Q: The target is a 3-octaprenyl-4-hydroxybenzoate carboxy-lyase-like C-terminal domain-containing protein from Pseudomonadota: MAVVSIKKQYAGHAKRVMFGIWSFLRQFMYTKFIIVVDDDIDVRDWKEVVWAIATRVDPVRDTLLVENTPIDYLDFASPVSGLGGKMGLDATNKWPGEAQREWGTPIVMDAAVKAKVDGMWGELGL

The starting nanobody, numbered sequentially along its chain, is: DVQLQASGGGSVQAGGSLRLSCVASQNILRFNTLGWYRQVPGSQRERVALIQGGATLYAGSVEGRFTISRDNAKNSIYLQMNNLKPEDSAVYYCRAKGRDDYWGQGTQVTVSS

Folding the sequences together gives this model.
Amino acid sequence: MAVVSIKKQYAGHAKRVMFGIWSFLRQFMYTKFIIVVDDDIDVRDWKEVVWAIATRVDPVRDTLLVENTPIDYLDFASPVSGLGGKMGLDATNKWPGEAQREWGTPIVMDAAVKAKVDGMWGELGL
Amino acid sequence: DVQLQASGGGSVQAGGSLRLSCVASQNILRFNTLGWYRQVPGSQRERVALIQGGATLYAGSVEGRFTISRDNAKNSIYLQMNNLKPEDSAVYYCRAKGRDDYWGQGTQVTVSS
Repeated sequence: MAVVSIKKQYAGHAKRVMFGIWSFLRQFMYTKFIIVVDDDIDVRDWKEVVWAIATRVDPVRDTLLVENTPIDYLDFASPVSGLGGKMGLDATNKWPGEAQREWGTPIVMDAAVKAKVDGMWGELGL
Repeated sequence: DVQLQASGGGSVQAGGSLRLSCVASQNILRFNTLGWYRQVPGSQRERVALIQGGATLYAGSVEGRFTISRDNAKNSIYLQMNNLKPEDSAVYYCRAKGRDDYWGQGTQVTVSS
């Protein structure tokens, strides 16, 4: 697994970095997992990396899954010897055009919507 | 085009407290992440604290002693520094990061033993 810090230059930069690492860097040819973070995260501190994942990743939006890629022959987790899947996580801050809402702004519910949502919690029984 | 003015530094004895302030020339809601960093001469600038929406992140060396906060109405970012140690002596910089990346001019903090 590799955790990579970037100085983000454009929308989609993290995915371009994932493809570059897998395609052009021989020491990472068999790396199954790549996590890309911004330069405000220390990649050597797992607590910071987890914080970036928890606060910056939408699992559906920000996950890249690729099948039928080169995997180490000694990796017994692979579905076929020497061939398997790779996963990339874009844990960078999201720019306009990468997210549907303003980044980092608290959500403030309309009072009527809040009252309806609060009433629904009792029905869920948790 | 965005200016960050840091203030509130000074000299204090070990165990003391300081509150740093950073005033932005524009609405701080336009930024993804706001933070405080520090630098000792001859070293790389290190992250002290970040704030992003309601989430905060602290360097392990300052956790429990420092608190980052923001006041959106005043376009201001704060760092409350309690139980200061000589190791906390540095120039402290505020940062406003989004698509663009802006830094304050810094404010000196000196903690004597």

A: Every structure and binding outcome here comes from computation rather than experiment.

Q: What happens with arginine in place of the nanobody's Asn32, in CDR1, and phenylalanine in place of Arg99, in CDR3?

A: The pair is predicted to be damaging. In the parent, Asn32 lies against target Asn93 and Trp103 and hydrogen-bonds to the Lys94 backbone, while Arg99 rests on target Trp95. The variant has no reliable pose, and neither edit can be blamed alone.

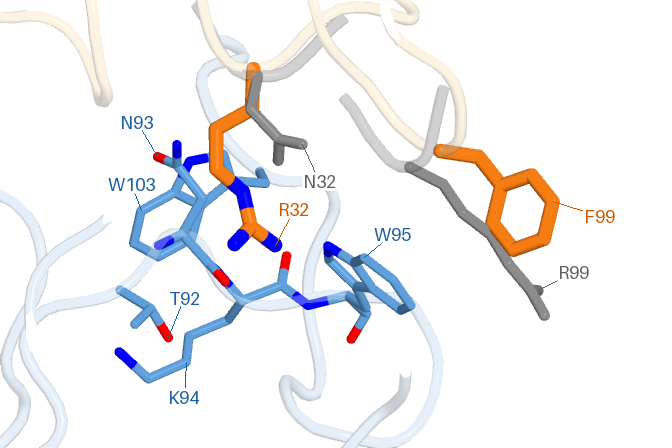
Arginine 32 and phenylalanine 99 overlaid on the parent's pose near target Asn93, Trp95 and Trp103, with old side chains gray, new ones orange and target residues blue. Dashes in these pictures mark polar contacts in a single prediction; a bond that most other predictions lack is treated as absent in the text.

Q: How about histidine in place of Leu50, tyrosine in place of Arg95 and arginine in place of Lys97?

A: These too are predicted to be damaging. Leu50, in CDR2, sits against target Asp40 and Trp51, and both CDR3 residues form salt bridges with target Asp39. Lost packing or charge may matter, but the variant's placement is too uncertain to tell.

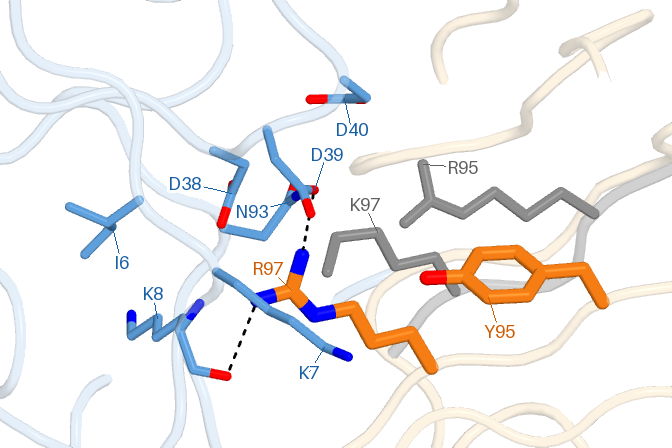
Arginine 97 and tyrosine 95 near target Asp38, Asp39 and Asp40.

Q: And threonine in place of Ala55, threonine in place of Arg95 and leucine in place of Arg99?

A: The set is predicted to be tolerated, with little change. CDR2 position 55 trades target Trp51 for target Thr55, and leucine keeps the contact with target Trp95. Both Arg95's and Lys97's salt bridges to target Asp39 disappear, suggesting they are dispensable in this combination.

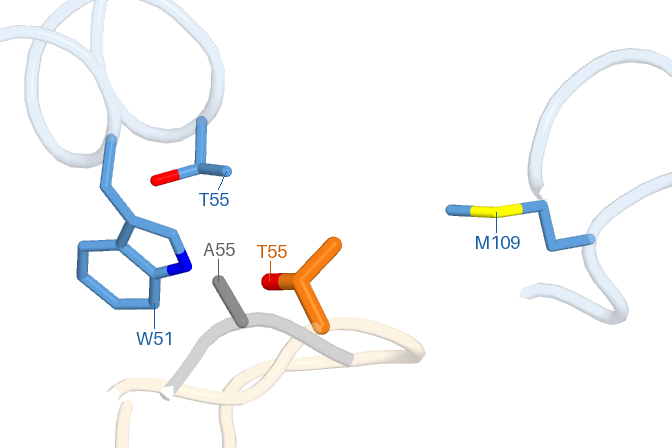
Threonine 55 near target Trp51 and Thr55.

Q: What of isoleucine in place of Thr33, aspartate in place of Thr56 and histidine in place of Arg95?

A: The prediction is that they are damaging. Isoleucine lacks the hydroxyl with which CDR1's Thr33 hydrogen-bonds to target Asn93. The parent also links Thr56's backbone to target Trp51, and Arg95 to target Asp39. No dependable pose emerges to show what replaces these contacts.

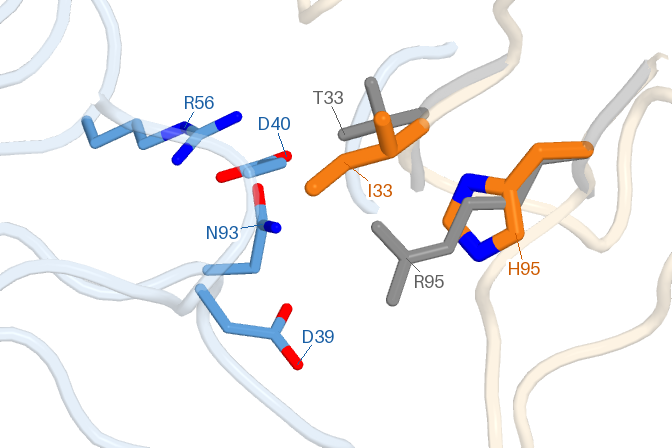
Isoleucine 33 and histidine 95 overlaid on the parent's pose near target Asp39, Arg56 and Asn93.

Q: What does methionine in place of Thr33 do alone?

A: It is predicted to be damaging. A longer, nonpolar side chain replaces the hydrogen-bond partner of target Asn93, and the pose becomes uncertain. This spot probably needs something small and polar.

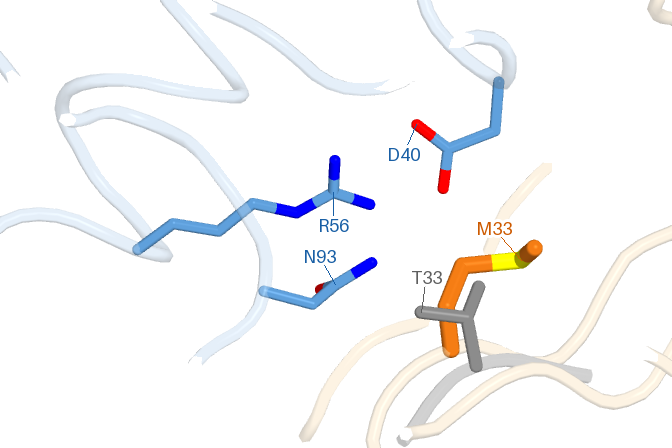
Methionine 33 near target Asp40, Arg56 and Asn93.

Q: And tyrosine in place of Gly98, in CDR3?

A: This edit is predicted to be advantageous, and it enters the parent. Glycine only grazed target Trp95, whereas tyrosine lies against target Pro96, and aromatic rings pack well on proline. Nanobody Gln52 also gains a hydrogen bond to target Asn93, though Gln52 and Asn32 each lose one to the target's backbone.

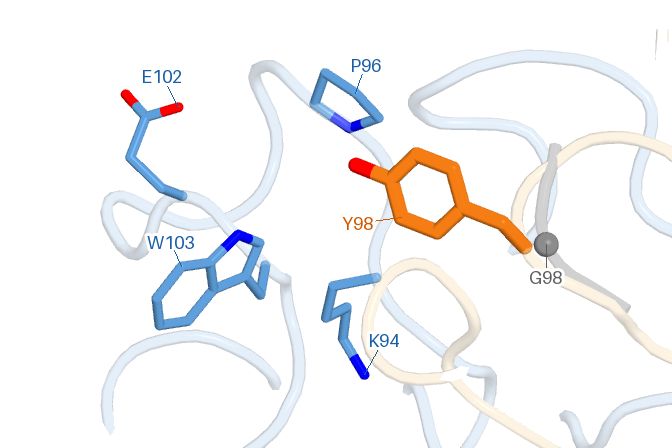
Tyrosine 98 near target Pro96 and Trp103.

Q: How does leucine in place of Asn32 fare?

A: It is predicted to be tolerated, making no real difference, so asparagine stays. Asn32 touches target Asn93, while the similarly sized leucine touches both that residue and Trp103. A polar group seems optional here.

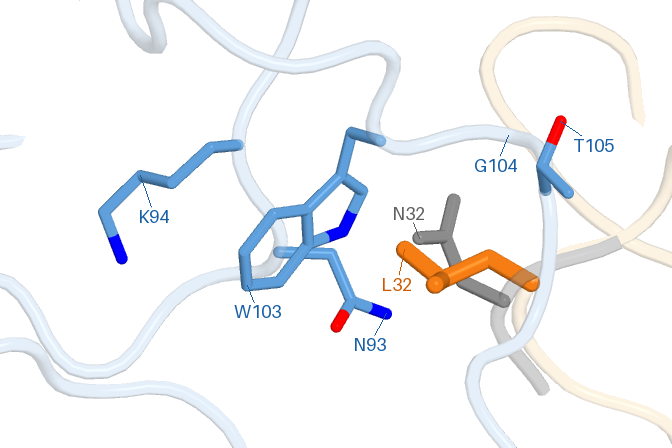
Leucine 32 near target Asn93 and Trp103.

Q: What about arginine in place of Lys97, by itself?

A: The swap is predicted to be advantageous and is kept. Both side chains form a salt bridge with target Asp39, and nanobody Arg95 loses its own, so the contacts do not explain the gain. Arginine's broad charged group may suit this acidic loop better.

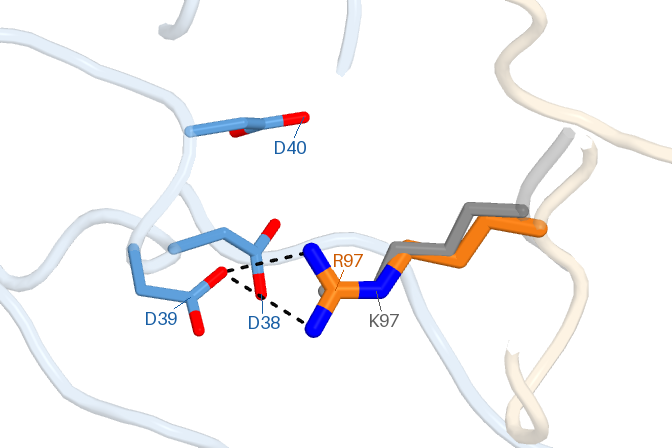
Arginine 97 near target Asp38, Asp39 and Asp40.

Q: And tyrosine in place of Arg30 with phenylalanine in place of Thr33?

A: Together they are predicted to be severely damaging. Arg30, in CDR1, only brushes target Trp103 and Gly104, but Thr33 now hydrogen-bonds to target Arg56 and Asn93. The variant cannot be placed with confidence. Phenylalanine is the likelier cause, given methionine's result, though it is not isolated.

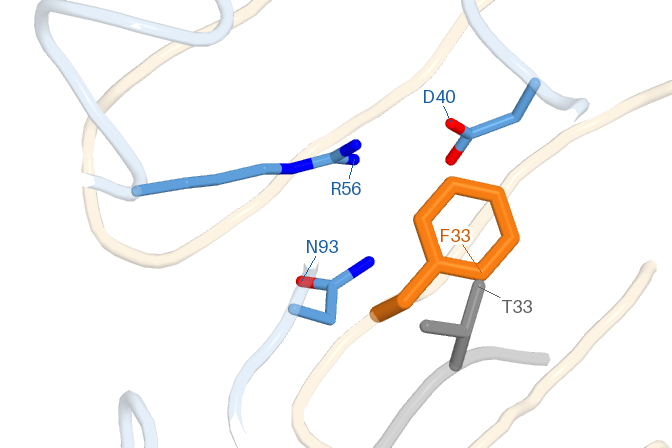
Phenylalanine 33 near target Arg56 and Asn93.

Q: What follows from lysine in place of both Arg30 and Phe31?

A: The predicted effect is damaging. Position 30 remains peripheral, while position 31 trades a backbone hydrogen bond to target Trp103 for contact with target Glu102. The pose shifts, and although Tyr98 gains contacts, nanobody Asn32 and Thr33 both lose target Asn93, which may be the cost.

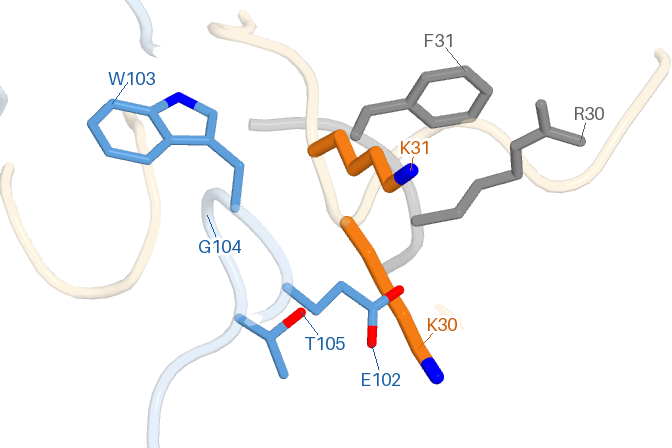
Lysines 30 and 31 near target Glu102, Trp103 and Gly104.

Q: And glycine in place of Leu57, in CDR2?

A: That is predicted to be highly damaging. Leucine rests on Glu48 and Trp51 of a target helix. Glycine has no side chain to cover them, which plausibly explains why no credible pose remains.

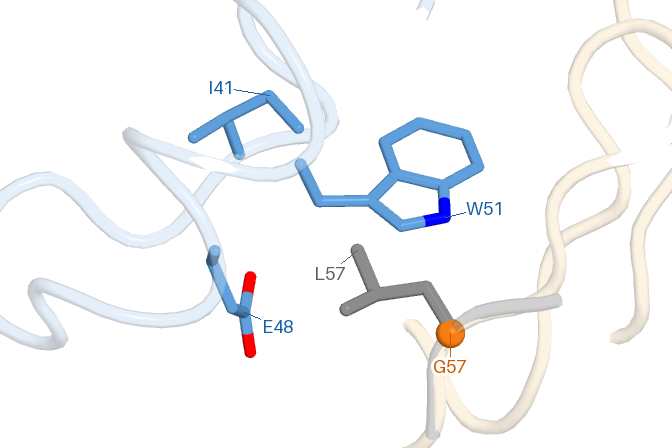
Glycine 57 overlaid on the parent's pose near target Glu48 and Trp51.

Q: What does the round with glycine in place of Tyr98 show?

A: The reversal is predicted to be strongly damaging. Tyrosine packs against target Pro96 and Trp103 in this parent, while glycine just skims target Trp95. Nanobody Arg95 and Arg97 gain salt bridges, but these apparently cannot make up for the ring.

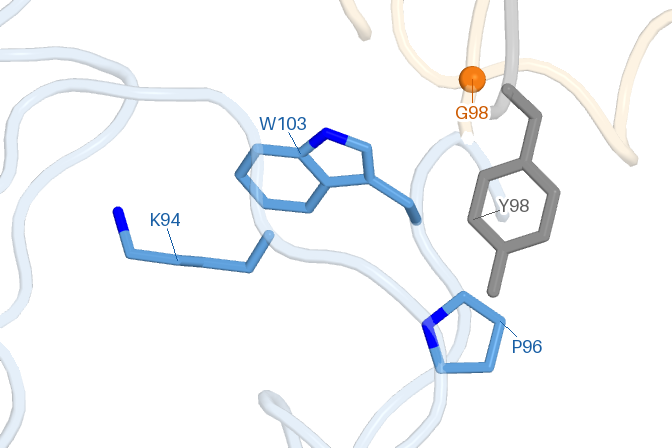
Glycine 98 near target Pro96 and Trp103.

Q: How about serine in place of Thr33 and aspartate in place of Gln52, in CDR2?

A: The combination is predicted to be advantageous, and both edits carry forward. Serine keeps the hydrogen bond to target Arg56 but drops the one to Asn93. Aspartate turns glutamine's hydrogen bond with target Arg56 into a salt bridge, retains target Trp51 and Asn93, and adds target Thr55. Nanobody Arg97 also reaches target Asp40. This round cannot divide the credit.

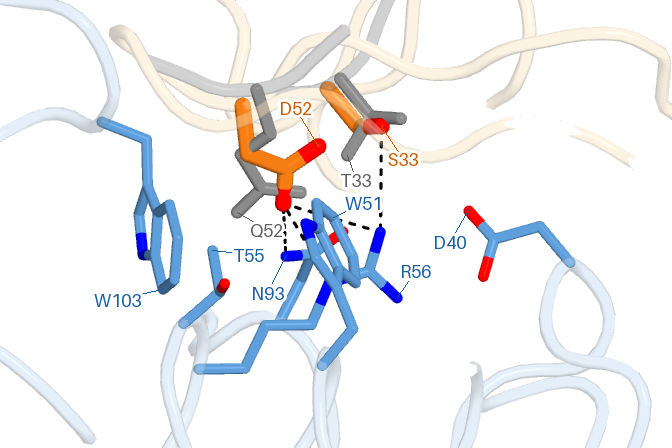
Aspartate 52 and serine 33 near target Trp51, Arg56 and Asn93.

Q: And tryptophan in place of Leu57?

A: It is predicted to be very damaging. Leucine's fit on target Glu48 and Trp51 gives way to an unreliable pose. Since glycine also fares badly, the site seems to need a side chain of moderate size.

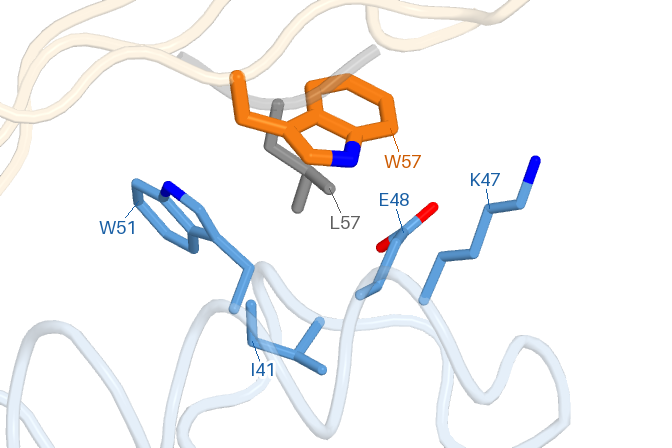
Tryptophan 57 near target Glu48 and Trp51.

Q: What about glutamate in place of Arg30, isoleucine in place of Tyr58 and glutamine in place of Arg99?

A: All three join the parent, as the set is predicted to be advantageous. Glutamate settles against target Gly104, where arginine merely grazed Trp103. CDR2 position 58 gives up a faint contact with target Glu48, and glutamine stays on target Trp95. These small changes do not single out a cause.

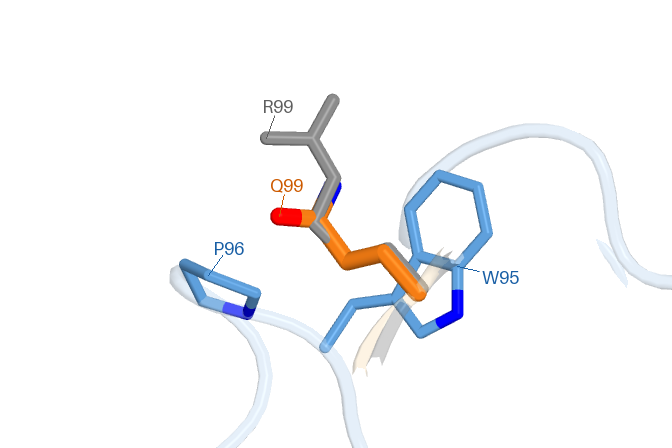
Glutamine 99 near target Trp95 and Pro96.

Q: And glutamine in place of Asp52?

A: Going back is predicted to be heavily damaging. Glutamine still hydrogen-bonds to target Arg56 and Asn93, but the salt bridge is gone, and nanobody Leu29, Glu30 and Asn32 lose contacts with target Gly104 or Lys94. With Ser33 unchanged, this isolates aspartate's value, probably its charge and shorter reach.

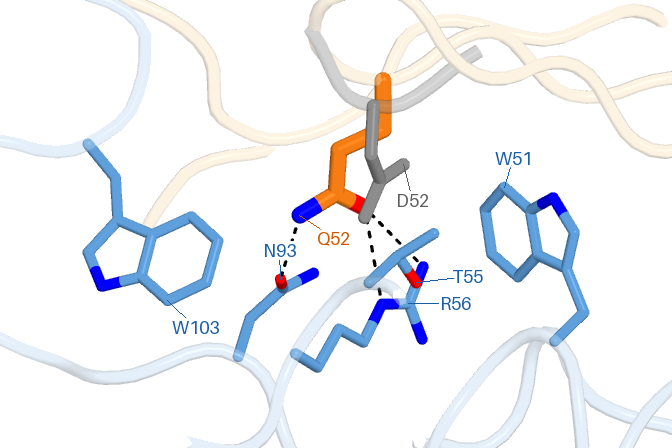
Glutamine 52 near target Trp51, Arg56 and Asn93.

Q: Which design comes out best?

A: The parent carrying Glu30, Ser33, Asp52, Ile58, Arg97, Tyr98 and Gln99, which has a confident pose and is predicted to bind far better than the start: DVQLQASGGGSVQAGGSLRLSCVASQNILEFNSLGWYRQVPGSQRERVALIDGGATLIAGSVEGRFTISRDNAKNSIYLQMNNLKPEDSAVYYCRARYQDDYWGQGTQVTVSS

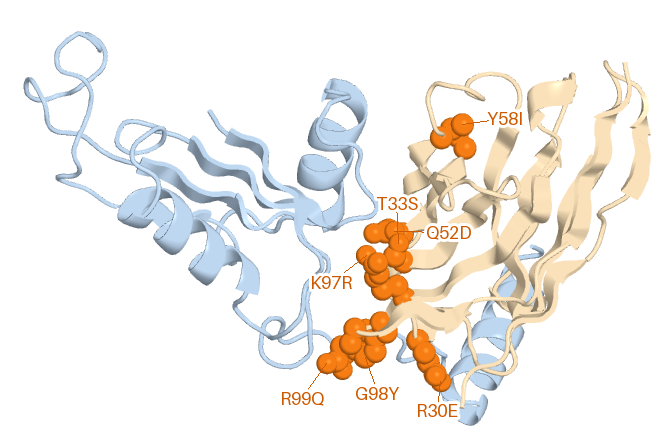
The final complex, with the target pale blue, the nanobody pale orange and side chains that differ from the start as orange spheres.

Q: What does this target want from a binder?

A: The predictions favor aspartate at nanobody position 52 facing target Arg56, an aromatic ring at 98 on target Pro96 and Trp103, and leucine at 57 on target Glu48 and Trp51. They also favor arginine at 97 beside target Asp39 and Asp40, and a small hydroxyl side chain at 33. Around these, nanobody Leu29 meets target Gly104 and Pro106, Leu50 covers target Trp51, and Arg47 pairs with target Glu48. Positions 32, 55, 95 and 99 accept some substitutions.

The predictions argue against large nonpolar residues at 33, glutamine at 52, glycine or tryptophan at 57, glycine at 98, and paired lysines at 30 and 31.